Scientist: A loop aspartate, surrounded by both antibody chains, stands out at this site on pyridoxamine 5'-phosphate oxidase from Halobacteria.

The target is: MAIPPEAKRRLEEEPRVAHFGTCADGRPHVAPVWFRYAGHEEEKEVDGDEIEGHDGDSEKRNSTDDRLEIVTTGRKLENVRDNPRVALSIQADEGGEPRWALTLLGTATVVDDEERSAAARRRIHERYDADPDAYEENVLVRIEIGTANYRTY

The starting Fv is: VH: QVQLVQSGAEVKKPGASVKVSCKASGYSLIYSYIHWVRQAPGQGLEWMGYIPFALGQQNYHQNFKDRVTMTRDTSISTAYMELSRLRSDDTAVYYCARSTYSRSRMGVLDPWGQGTTVTVSS VL: DIVMSQSPSSLSASVGDRVTITCKSSQSLYYSSYGKNRLAWYQQKPGKSPKLLIYWASNRASGVPDRFSGSGSGTDFTLTISSLQPEDFATYYCQQKISGYTFGQGTKLEIK

Structure prediction before any mutation:
């Protein structure tokens, strides 16, 4: 199930915290994470001028699966290596009142390539106004979204 | 709104350490960074680094990397800056200030704490 | 580190004067991902914490009088006070937010 167009805009327009659910041995773990909506990757794009590539035209490039990127370590990474089934919840509140919520189910892939992980760290850290050269221990996890539920209030 | 209240003045000897606190009050700090900025007498503002309240890593200016430690205790909404191996030229007012990654005000230092005077004298 | 240079270092002026303070950075402060120049201006009165005046080069912070305006792009930025008031005598700092959070050395505005 694809992420609805309005929900895609929500994911792209404002940096938000996602609550990332993982599970190992039947034990759930939930932690807040930074993320980036990646859409369909353009693996063959040598002419990809915009590294961020996520202005208003991402929808025109997104003809296939919805993808999110996170960079992580610790228990989240350990759980994903053991069980790739994950969930995310993203909510926007205004003055404590909910405006919309997006819940996602997906399949995570750990990208054990330091060059790709470093590039993802830079993209995500810049989006969240953090030092793009932050600790190298964080590893790229790509999440293919299979189910999306978008609510407005 | 968010307010930042800092701990009181400190007098230290060279070689000692100082730990300054910055207590934040107000709505949700999960999206906030607490910055530390110092000002020596008669001098300008010098950025030392930041610590996020929830997600992310500390970011230290290279002039302070080997002497500064920034920590936080989210249960009491308080950030800390510890500066070790103090020298007389570390005498300054130390400010905390908040930024967020909200797109409307990203990277802006607002508000500021009232400042903490640290005097390093032999 | 991005070097921030303010000019002048100090300035004497009278109430009612128009004042211009400049800030020059060693690198562009234009952040293409958001289409913004990541430069801010702060006012600091003696014994007080700095106070935000202008963010993103030209946006006035809440509660800042209209006589304060910011302009510029890339590496060259200007703070203008169109008609000085007695409460405007202070030190003014520019600050970049592209790599770290470095400040200019300050411009002290004194009463003539």
């Amino acid at each position: 199930m694809a992420i609805p167009p309005e929900a895609k805009r929500r994911l792209e327009e404002e940096p938000r915290v996602a609550h990332f659910g993982t599970c190992a041995d039947g034990r759930p773990h939930v932690a807040p994470v930074w993320f980036r909506y990646a859409g369909h990757e353009e693996e063959k794009e040598v002419d990809g001028d915009e590294i961020e590539g996520h202005d208003g035209d991402s929808e025109k490039r997104n003809s296939t699966d919805d993808r999110l990127e996170i960079v992580t370590t610790g228990r989240k990474l350990e759980n994903v290596r053991d069980n790739p089934r994950v969930a995310l919840s993203i909510q926007a509140d205004e003055g404590g009142e909910p405006r919309w919520a997006l819940t996602l189910l997906g399949t995570a892939t750990v990208v054990d390539d330091e060059e790709r992980s470093a590039a993802a760290r830079r993209r995500i850290h810049e989006r969240y106004d953090a030092d793009p050269d932050a600790y190298e221990e964080n590893v790229l996890v790509r999440i293919e979204i299979g189910t999306a539920n978008y609510r407005t209030y | 709104q968010v307010q930042l209240v800092q701990s009181g003045a400190e007098v230290k000897k060279p070689g000692a350490s100082v730990k300054v606190s910055c207590k934040a009050s107000g709505y949700s700090l999960i999206y906030s960074y607490i910055h530390w900025v110092r000002q020596a007498p008669g001098q300008g503002l010098e950025w030392m680094g930041y610590i996020p309240f929830a997600l992310g890593q500390q970011n230290y200016h290279q002039n302070f990397k080997d002497r500064v430690t920034m920590t936080r205790d989210t249960s009491i909404s308080t950030a800390y800056m510890e500066l070790s191996r103090l020298r007389s030229d570390d005498t300054a007012v130390y400010y905390c200030a908040r930024s967020t990654y909200s797109r409307s005000r990203m990277g802006v230092l607002d508000p500021w704490g009232q400042g903490t005077t640290v005097t390093v004298s032999s | 580190d991005i070097v921030m240079s303010q000019s002048p270092s100090s300035l004497s002026a009278s109430v009612g004067d128009r004042v211009t303070i400049t800030c020059k950075s060693s690198q562009s402060l234009y952040y293409s991902s958001y289409g913004k120049n990541r430069l801010a201006w702060y006012q600091q009165k003696p014994g007080k914490s700095p106070k935000l005046l202008i963010y993103w080069a030209s946006n006035r912070a809440s509660g800042v009088p209209d006589r304060f305006s910011g302009s510029g792009s890339g590496t060259d930025f200007t703070l203008t006070i169109s008609s000085l008031q007695p409460e405007d005598f202070a030190t003014y700092y520019c600050q970049q937010k592209i790599s770290g959070y470095t400040f200019g050395q300050g411009t002290k505005l004194e009463i003539k």

Colleague: That is target D129, numbering sequentially along each chain. Antibody residues carry VH or VL, and all others are the target's. Every structure and outcome here is computed, with no experimental confirmation.

Scientist: The first trial is VH L55→F/N59→K/M106→W. The leucine rests against target V17, P32, V33 and W34, the asparagine grazes D131, and the methionine lies against D129. What happens?

Colleague: Predicted binding is far weaker, with no reliable pose. Larger side chains may crowd the interface, though no single change can be blamed.

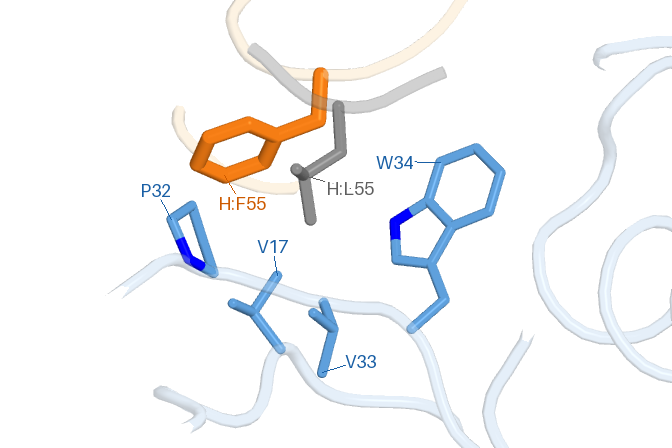
VH L55→F by target V17, P32, V33 and W34, with the old side chain gray, the new orange and the target blue. These views use one predicted model apiece and draw its polar contacts as dashes; the discussion ignores those that don't recur across predictions.

Scientist: What about VH Y50→W/Q57→F with VL K97→Q? The tyrosine and glutamine hydrogen-bond to the backbones of target D131 and Y135, and the lysine forms a salt bridge with D129.

Colleague: The set is predicted to be tolerated, without gain, so the start remains the working design. VH W50 meets target A130 and VH F57 holds Y135, while VL Q97 loses contact. New packing may offset the lost bridge.

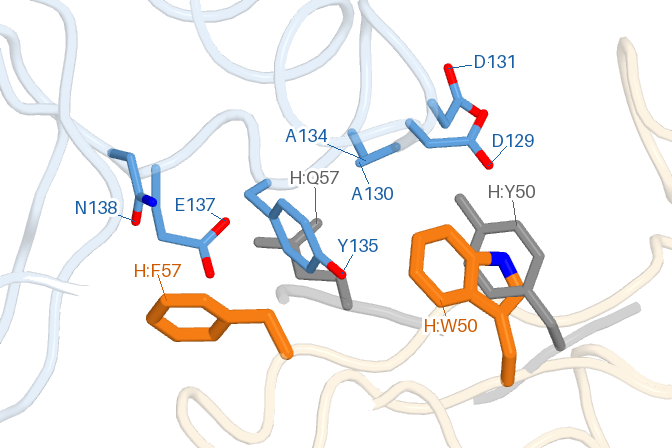
VH Q57→F/Y50→W near target A130, D131 and Y135.

Scientist: And VH L55→V/R103→F? The leucine covers the patch around target V33, and the arginine hydrogen-bonds with E13 and E14.

Colleague: That comes out far behind in the prediction, with its placement uncertain. Valine may reach too little of the patch, and phenylalanine may suit the glutamates poorly.

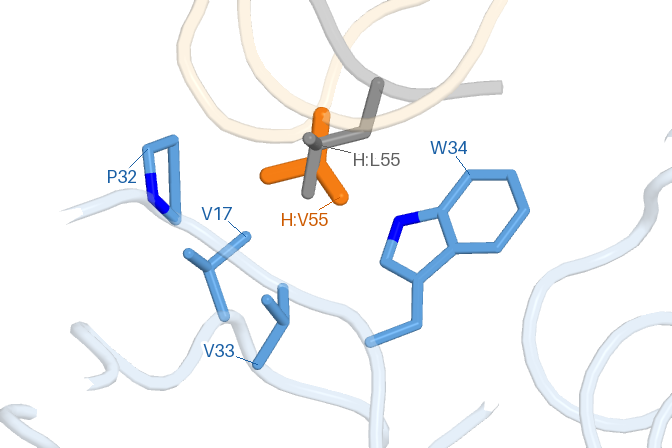
VH L55→V beside target V17, P32, V33 and W34.

Scientist: Take VH Y33→H/Y101→L with VL S33→H. Both tyrosines touch target W34 and Y128, the second also P15, and the serine has no lasting contact.

Colleague: This is predicted to be very damaging and gives no dependable structure. Losing the ring at VH 101 is one possible cause.

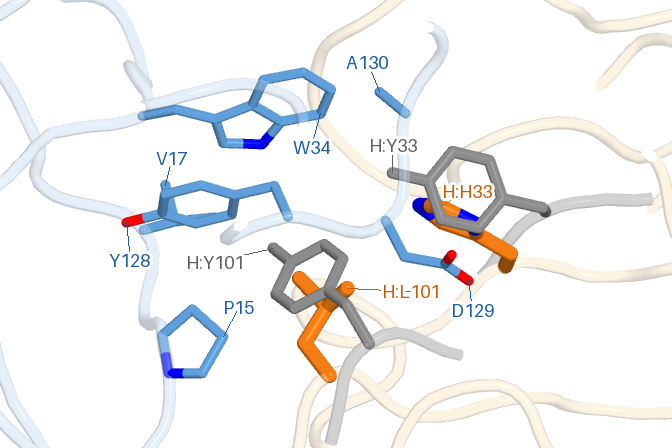
VH Y101→L/Y33→H near target P15, W34 and Y128.

Scientist: How about VH Y101→W with VL Y31→W/R38→E? VH Y101 sits against target P15, W34 and Y128, VL Y31 bonds to the E126 backbone, and VL R38 pairs with D129.

Colleague: Predicted binding is much weaker, and the contacts are unresolved. Glutamate plausibly repels target D129 where arginine attracts it.

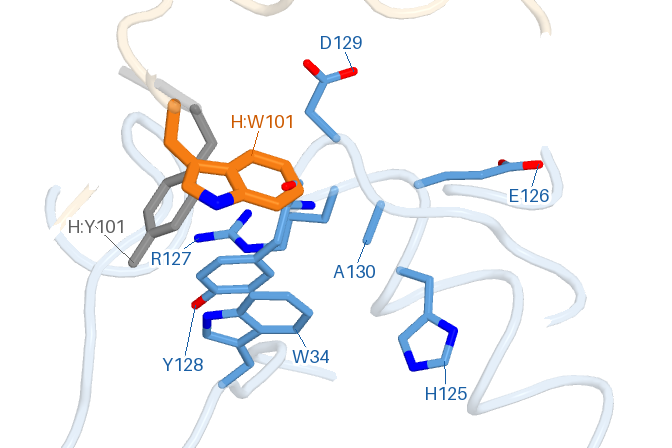
VH Y101→W laid onto the earlier pose, near target W34, Y128 and D129.

Scientist: Next is VH R103→N/G107→H with VL Y101→R. The arginine bonds to target E13 and E14, while the glycine's backbone and the tyrosine bond to D129.

Colleague: It falls far behind in the prediction, without a trustworthy pose. There may be little room beside target D129 for a side chain at VH 107.

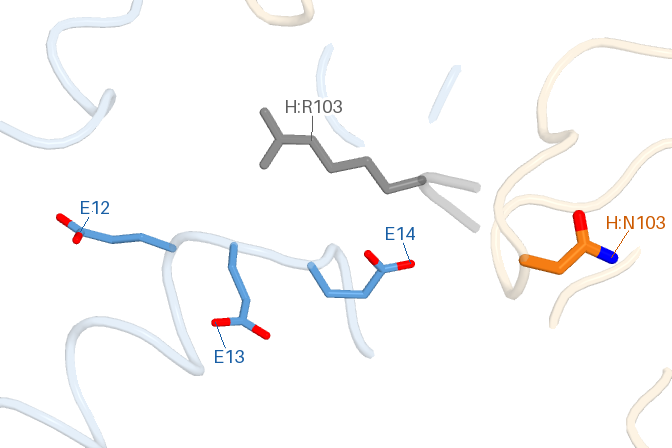
VH R103→N laid onto the earlier pose, near target E12, E13 and E14.

Scientist: What does VH N59→Y/Y101→I do? The asparagine brushes target D131, and the tyrosine lies against P15, W34 and Y128.

Colleague: The pair is predicted to be very harmful, leaving the docking unclear. Branched isoleucine may be a poor substitute for a flat ring against proline and aromatic residues.

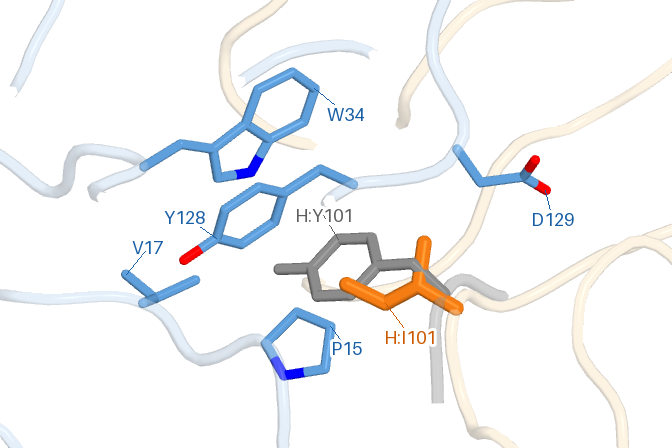
VH Y101→I laid onto the earlier pose, near target P15, W34 and Y128.

Scientist: Consider VH Q57→M/M106→N with VL Y31→K. The original residues contact target Y135, D129 and the E126 backbone, respectively.

Colleague: Predicted binding is far weaker, and no clear complex emerges. The shorter, polar asparagine may give up the methionine's packing, but its effect isn't isolated.

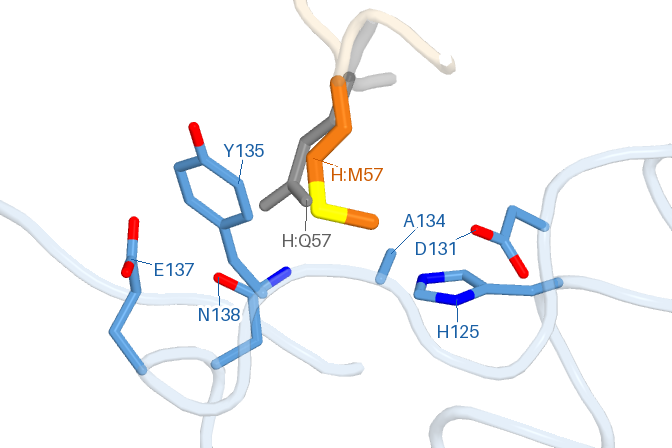
VH Q57→M laid onto the earlier pose, near target A134 and Y135.

Scientist: And VH Y31→V/Y33→K/S102→R? The first tyrosine touches target V17, the second W34 and Y128, and the serine hydrogen-bonds to E14.

Colleague: The trial comes out far behind in the prediction, with no reliable contacts to read. Flexible, charged lysine may fit poorly where a ring meets target W34.

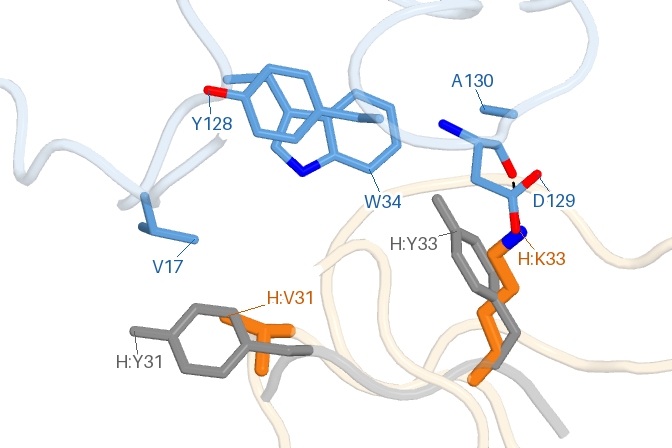
VH Y33→K/Y31→V near target V17, W34 and Y128.

Scientist: Suppose VH S102→R comes with VL Y31→F. These replace hydrogen-bond partners of target E14 and the E126 backbone.

Colleague: That is predicted to be harmless but no better, so it isn't kept. VH R102 forms a salt bridge with target E14, perhaps offset by the nearby positive R16. VL F31 leans on E126, suggesting the hydroxyl is dispensable.

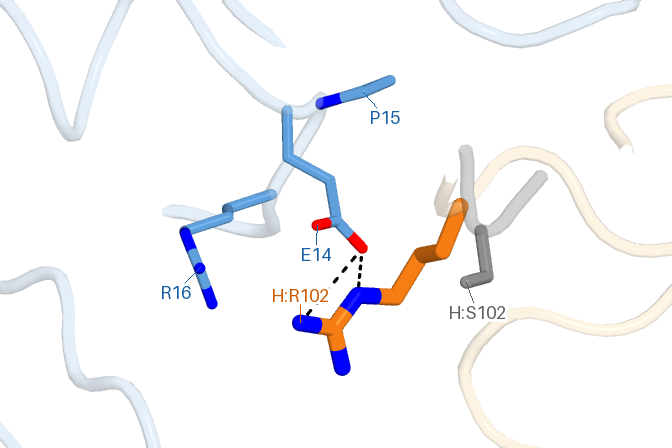
VH S102→R near target E14, P15 and R16.

Scientist: What of VH Y101→W with VL R38→K? The tyrosine meets target P15, W34 and Y128, and the arginine bridges to D129.

Colleague: Predicted binding is weaker, and the pose is uncertain. Both aromatic character and positive charge are retained, so shape or reach probably matters at one or both positions.

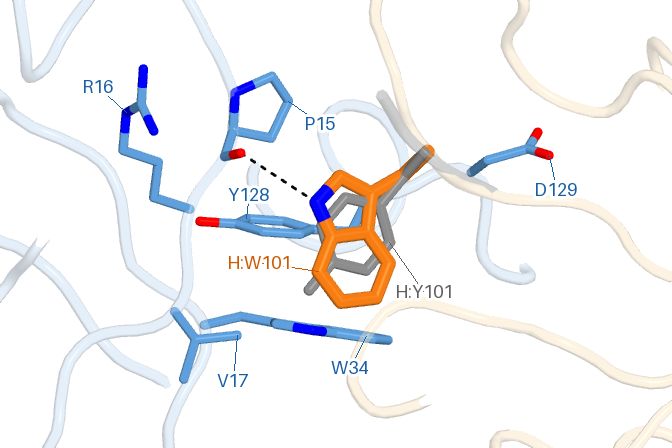
VH Y101→W near target P15, W34 and Y128.

Scientist: Next is VH Y33→H/Q57→N/V108→I. The tyrosine touches target W34 and bonds to the Y128 backbone, the glutamine holds Y135, and the valine has no lasting contact.

Colleague: Predicted binding is far stronger, and this becomes the working design. VH H33 keeps the tyrosine's contacts and adds a hydrogen bond to the target D129 backbone. VH N57 lies against Y135 and bonds to it through its own backbone, while VH I108 stays off the target. Elsewhere, VH Y31 gains target R16 and Q91, and VH P52 gains W34, though VH L55 loses V17 and VH S102 its bond to E14. The compact, polar histidine ring may let the loops settle better, but the changes share the credit. Its earlier showing probably reflects its companions in that trial.

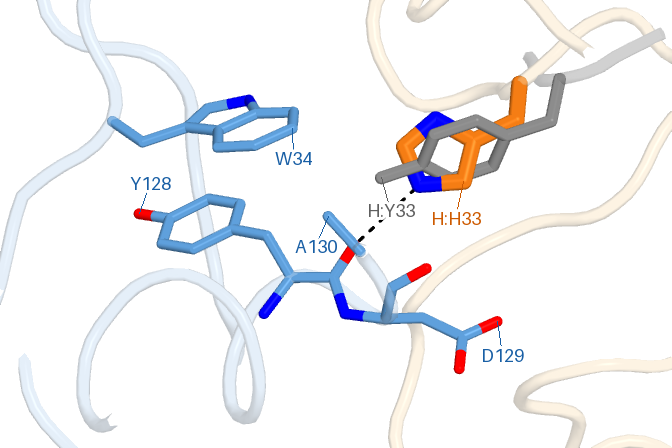
VH Y33→H near target W34, Y128 and D129.

Scientist: From there, what about VH Y31→R/P52→R/S102→D? The tyrosine contacts target R16, V17 and Q91, the proline rests on W34, and the serine grazes E14.

Colleague: These are predicted to be very damaging, with no convincing pose. The arginines may bring repulsion near target R16 and crowding at W34.

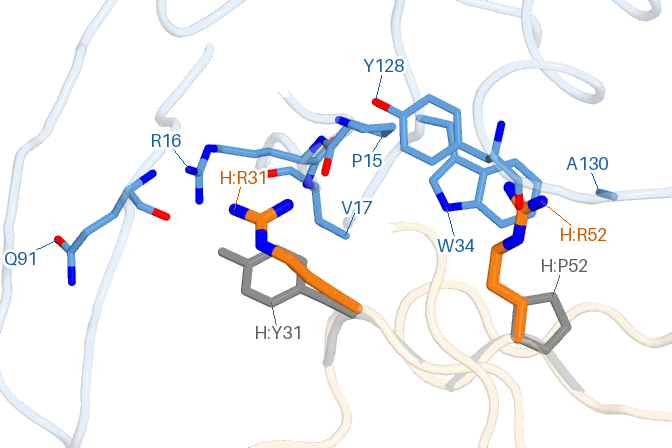
VH Y31→R/P52→R laid onto the earlier pose, near target R16, V17 and W34.

Scientist: And VH Y101→F with VL K97→R? The tyrosine now lies against target P15 and Y128, and the lysine pairs with D129.

Colleague: The pair comes out ahead in the prediction and is carried forward. VH F101 keeps that packing, and VL R97 both bridges to target D129 and bonds to its backbone. VH N59 gains a bond to D131, while VH R103 loses its bond to E13. A six-membered ring seems sufficient, and arginine's broad charged end may grip the loop better, though neither change is tested alone.

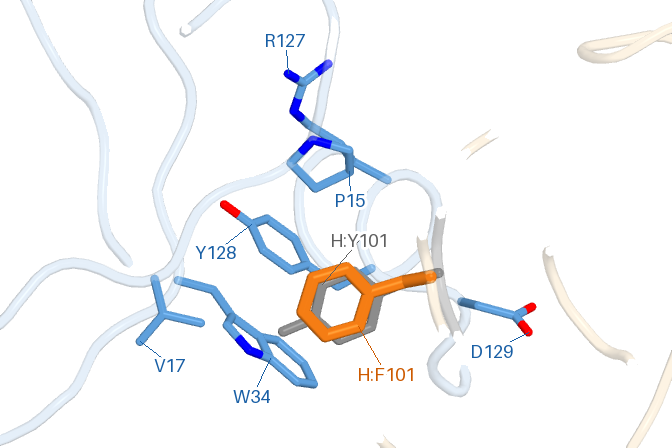
VH Y101→F near target P15, W34 and Y128.

Scientist: How does VH I30→Y/A54→Y fare? Both original residues touch target V17.

Colleague: Predicted binding is much weaker. VH Y30 keeps target V17 and adds packing and a hydrogen bond with H19, but VH Y54 loses contact, and VH Y31 loses its bond to Q91. The new contacts apparently don't repay the loss of alanine's close fit.

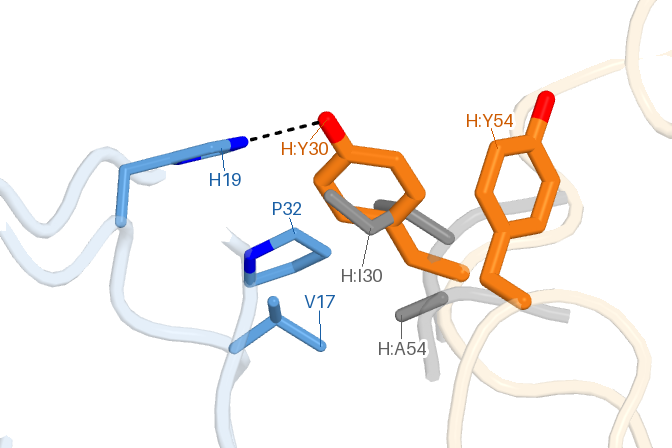
VH I30→Y/A54→Y near target V17, H19 and P32.

Scientist: Take VH Y31→I/H33→N. The tyrosine meets target R16, V17 and Q91, and the histidine holds W34 and the Y128 and D129 backbones.

Colleague: That is predicted to be very harmful, and the arrangement is unresolved. Asparagine can hydrogen-bond, but may lack the reach and ring that suit VH 33.

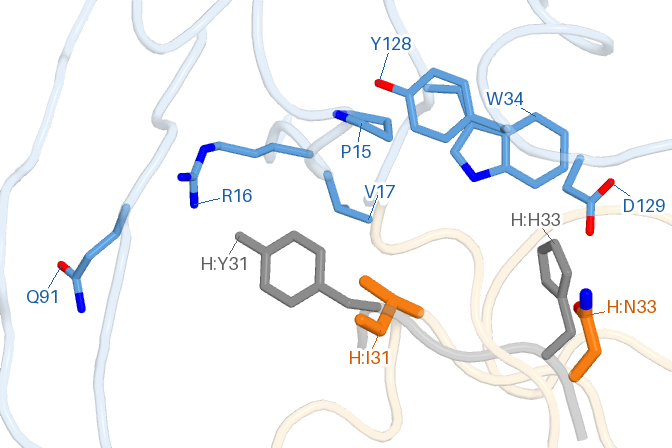
VH Y31→I/H33→N near target V17, W34, Y128 and D129.

Scientist: What about VH Y31→N/Q58→M with VL Y34→L? VH Y31 contacts target R16, V17 and Q91, VH Q58 skims Y135, and VL Y34 brushes E126 and R127.

Colleague: The changes are predicted to be advantageous and are kept. VH N31 hydrogen-bonds to the target V17 backbone, VH M58 still only skims Y135, and VL L34 has no lasting contact. The new bond may help, but the contacts don't fully explain the gain.

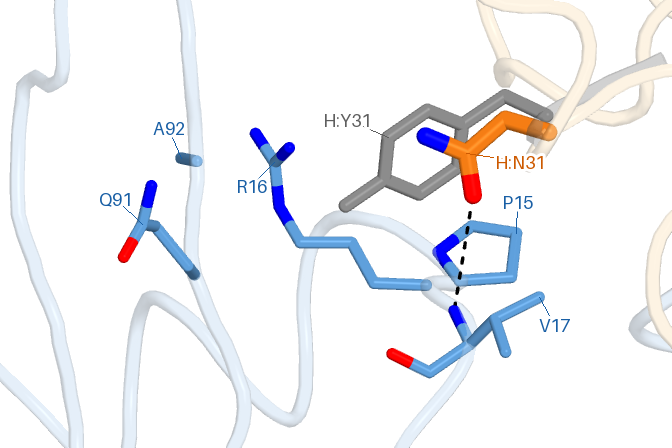
VH Y31→N near target R16, V17 and Q91.

Scientist: Which design is best overall?

Colleague: That one, with predicted binding far stronger than the start's and a confidently modelled interface. It carries VH Y31→N/Y33→H/Q57→N/Q58→M/Y101→F/V108→I and VL Y34→L/K97→R.

Its sequence is: VH: QVQLVQSGAEVKKPGASVKVSCKASGYSLINSHIHWVRQAPGQGLEWMGYIPFALGNMNYHQNFKDRVTMTRDTSISTAYMELSRLRSDDTAVYYCARSTFSRSRMGILDPWGQGTTVTVSS VL: DIVMSQSPSSLSASVGDRVTITCKSSQSLYYSSLGKNRLAWYQQKPGKSPKLLIYWASNRASGVPDRFSGSGSGTDFTLTISSLQPEDFATYYCQQRISGYTFGQGTKLEIK

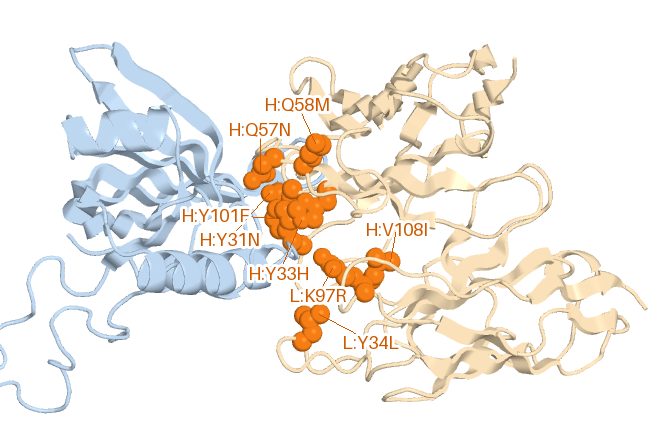
The final complex, with the target pale blue, the binder pale orange and side chains that differ from the start as orange spheres.

Scientist: So what does this target want from a binder?

Colleague: The predictions favor surrounding target D129 with arginines at VL 38 and 97, methionine at VH 106, and histidine at VH 33, which also lies against W34. They favor phenylalanine or tyrosine at VH 101 against target P15 and Y128, and modest nonpolar side chains, VH I30, P52, A54 and L55, over V17 and P32 to W34. Hydrogen bonds involving backbone atoms tie VH N31, Y50, N57 and R103 to target V17, D131, Y135 and E14.

They argue against aromatic bulk at VH 54 and 55, aliphatic residues or tryptophan at VH 101, losing the ring at VH 33, and negative charge facing target D129. Since every trial combines changes, each of these preferences is an inference.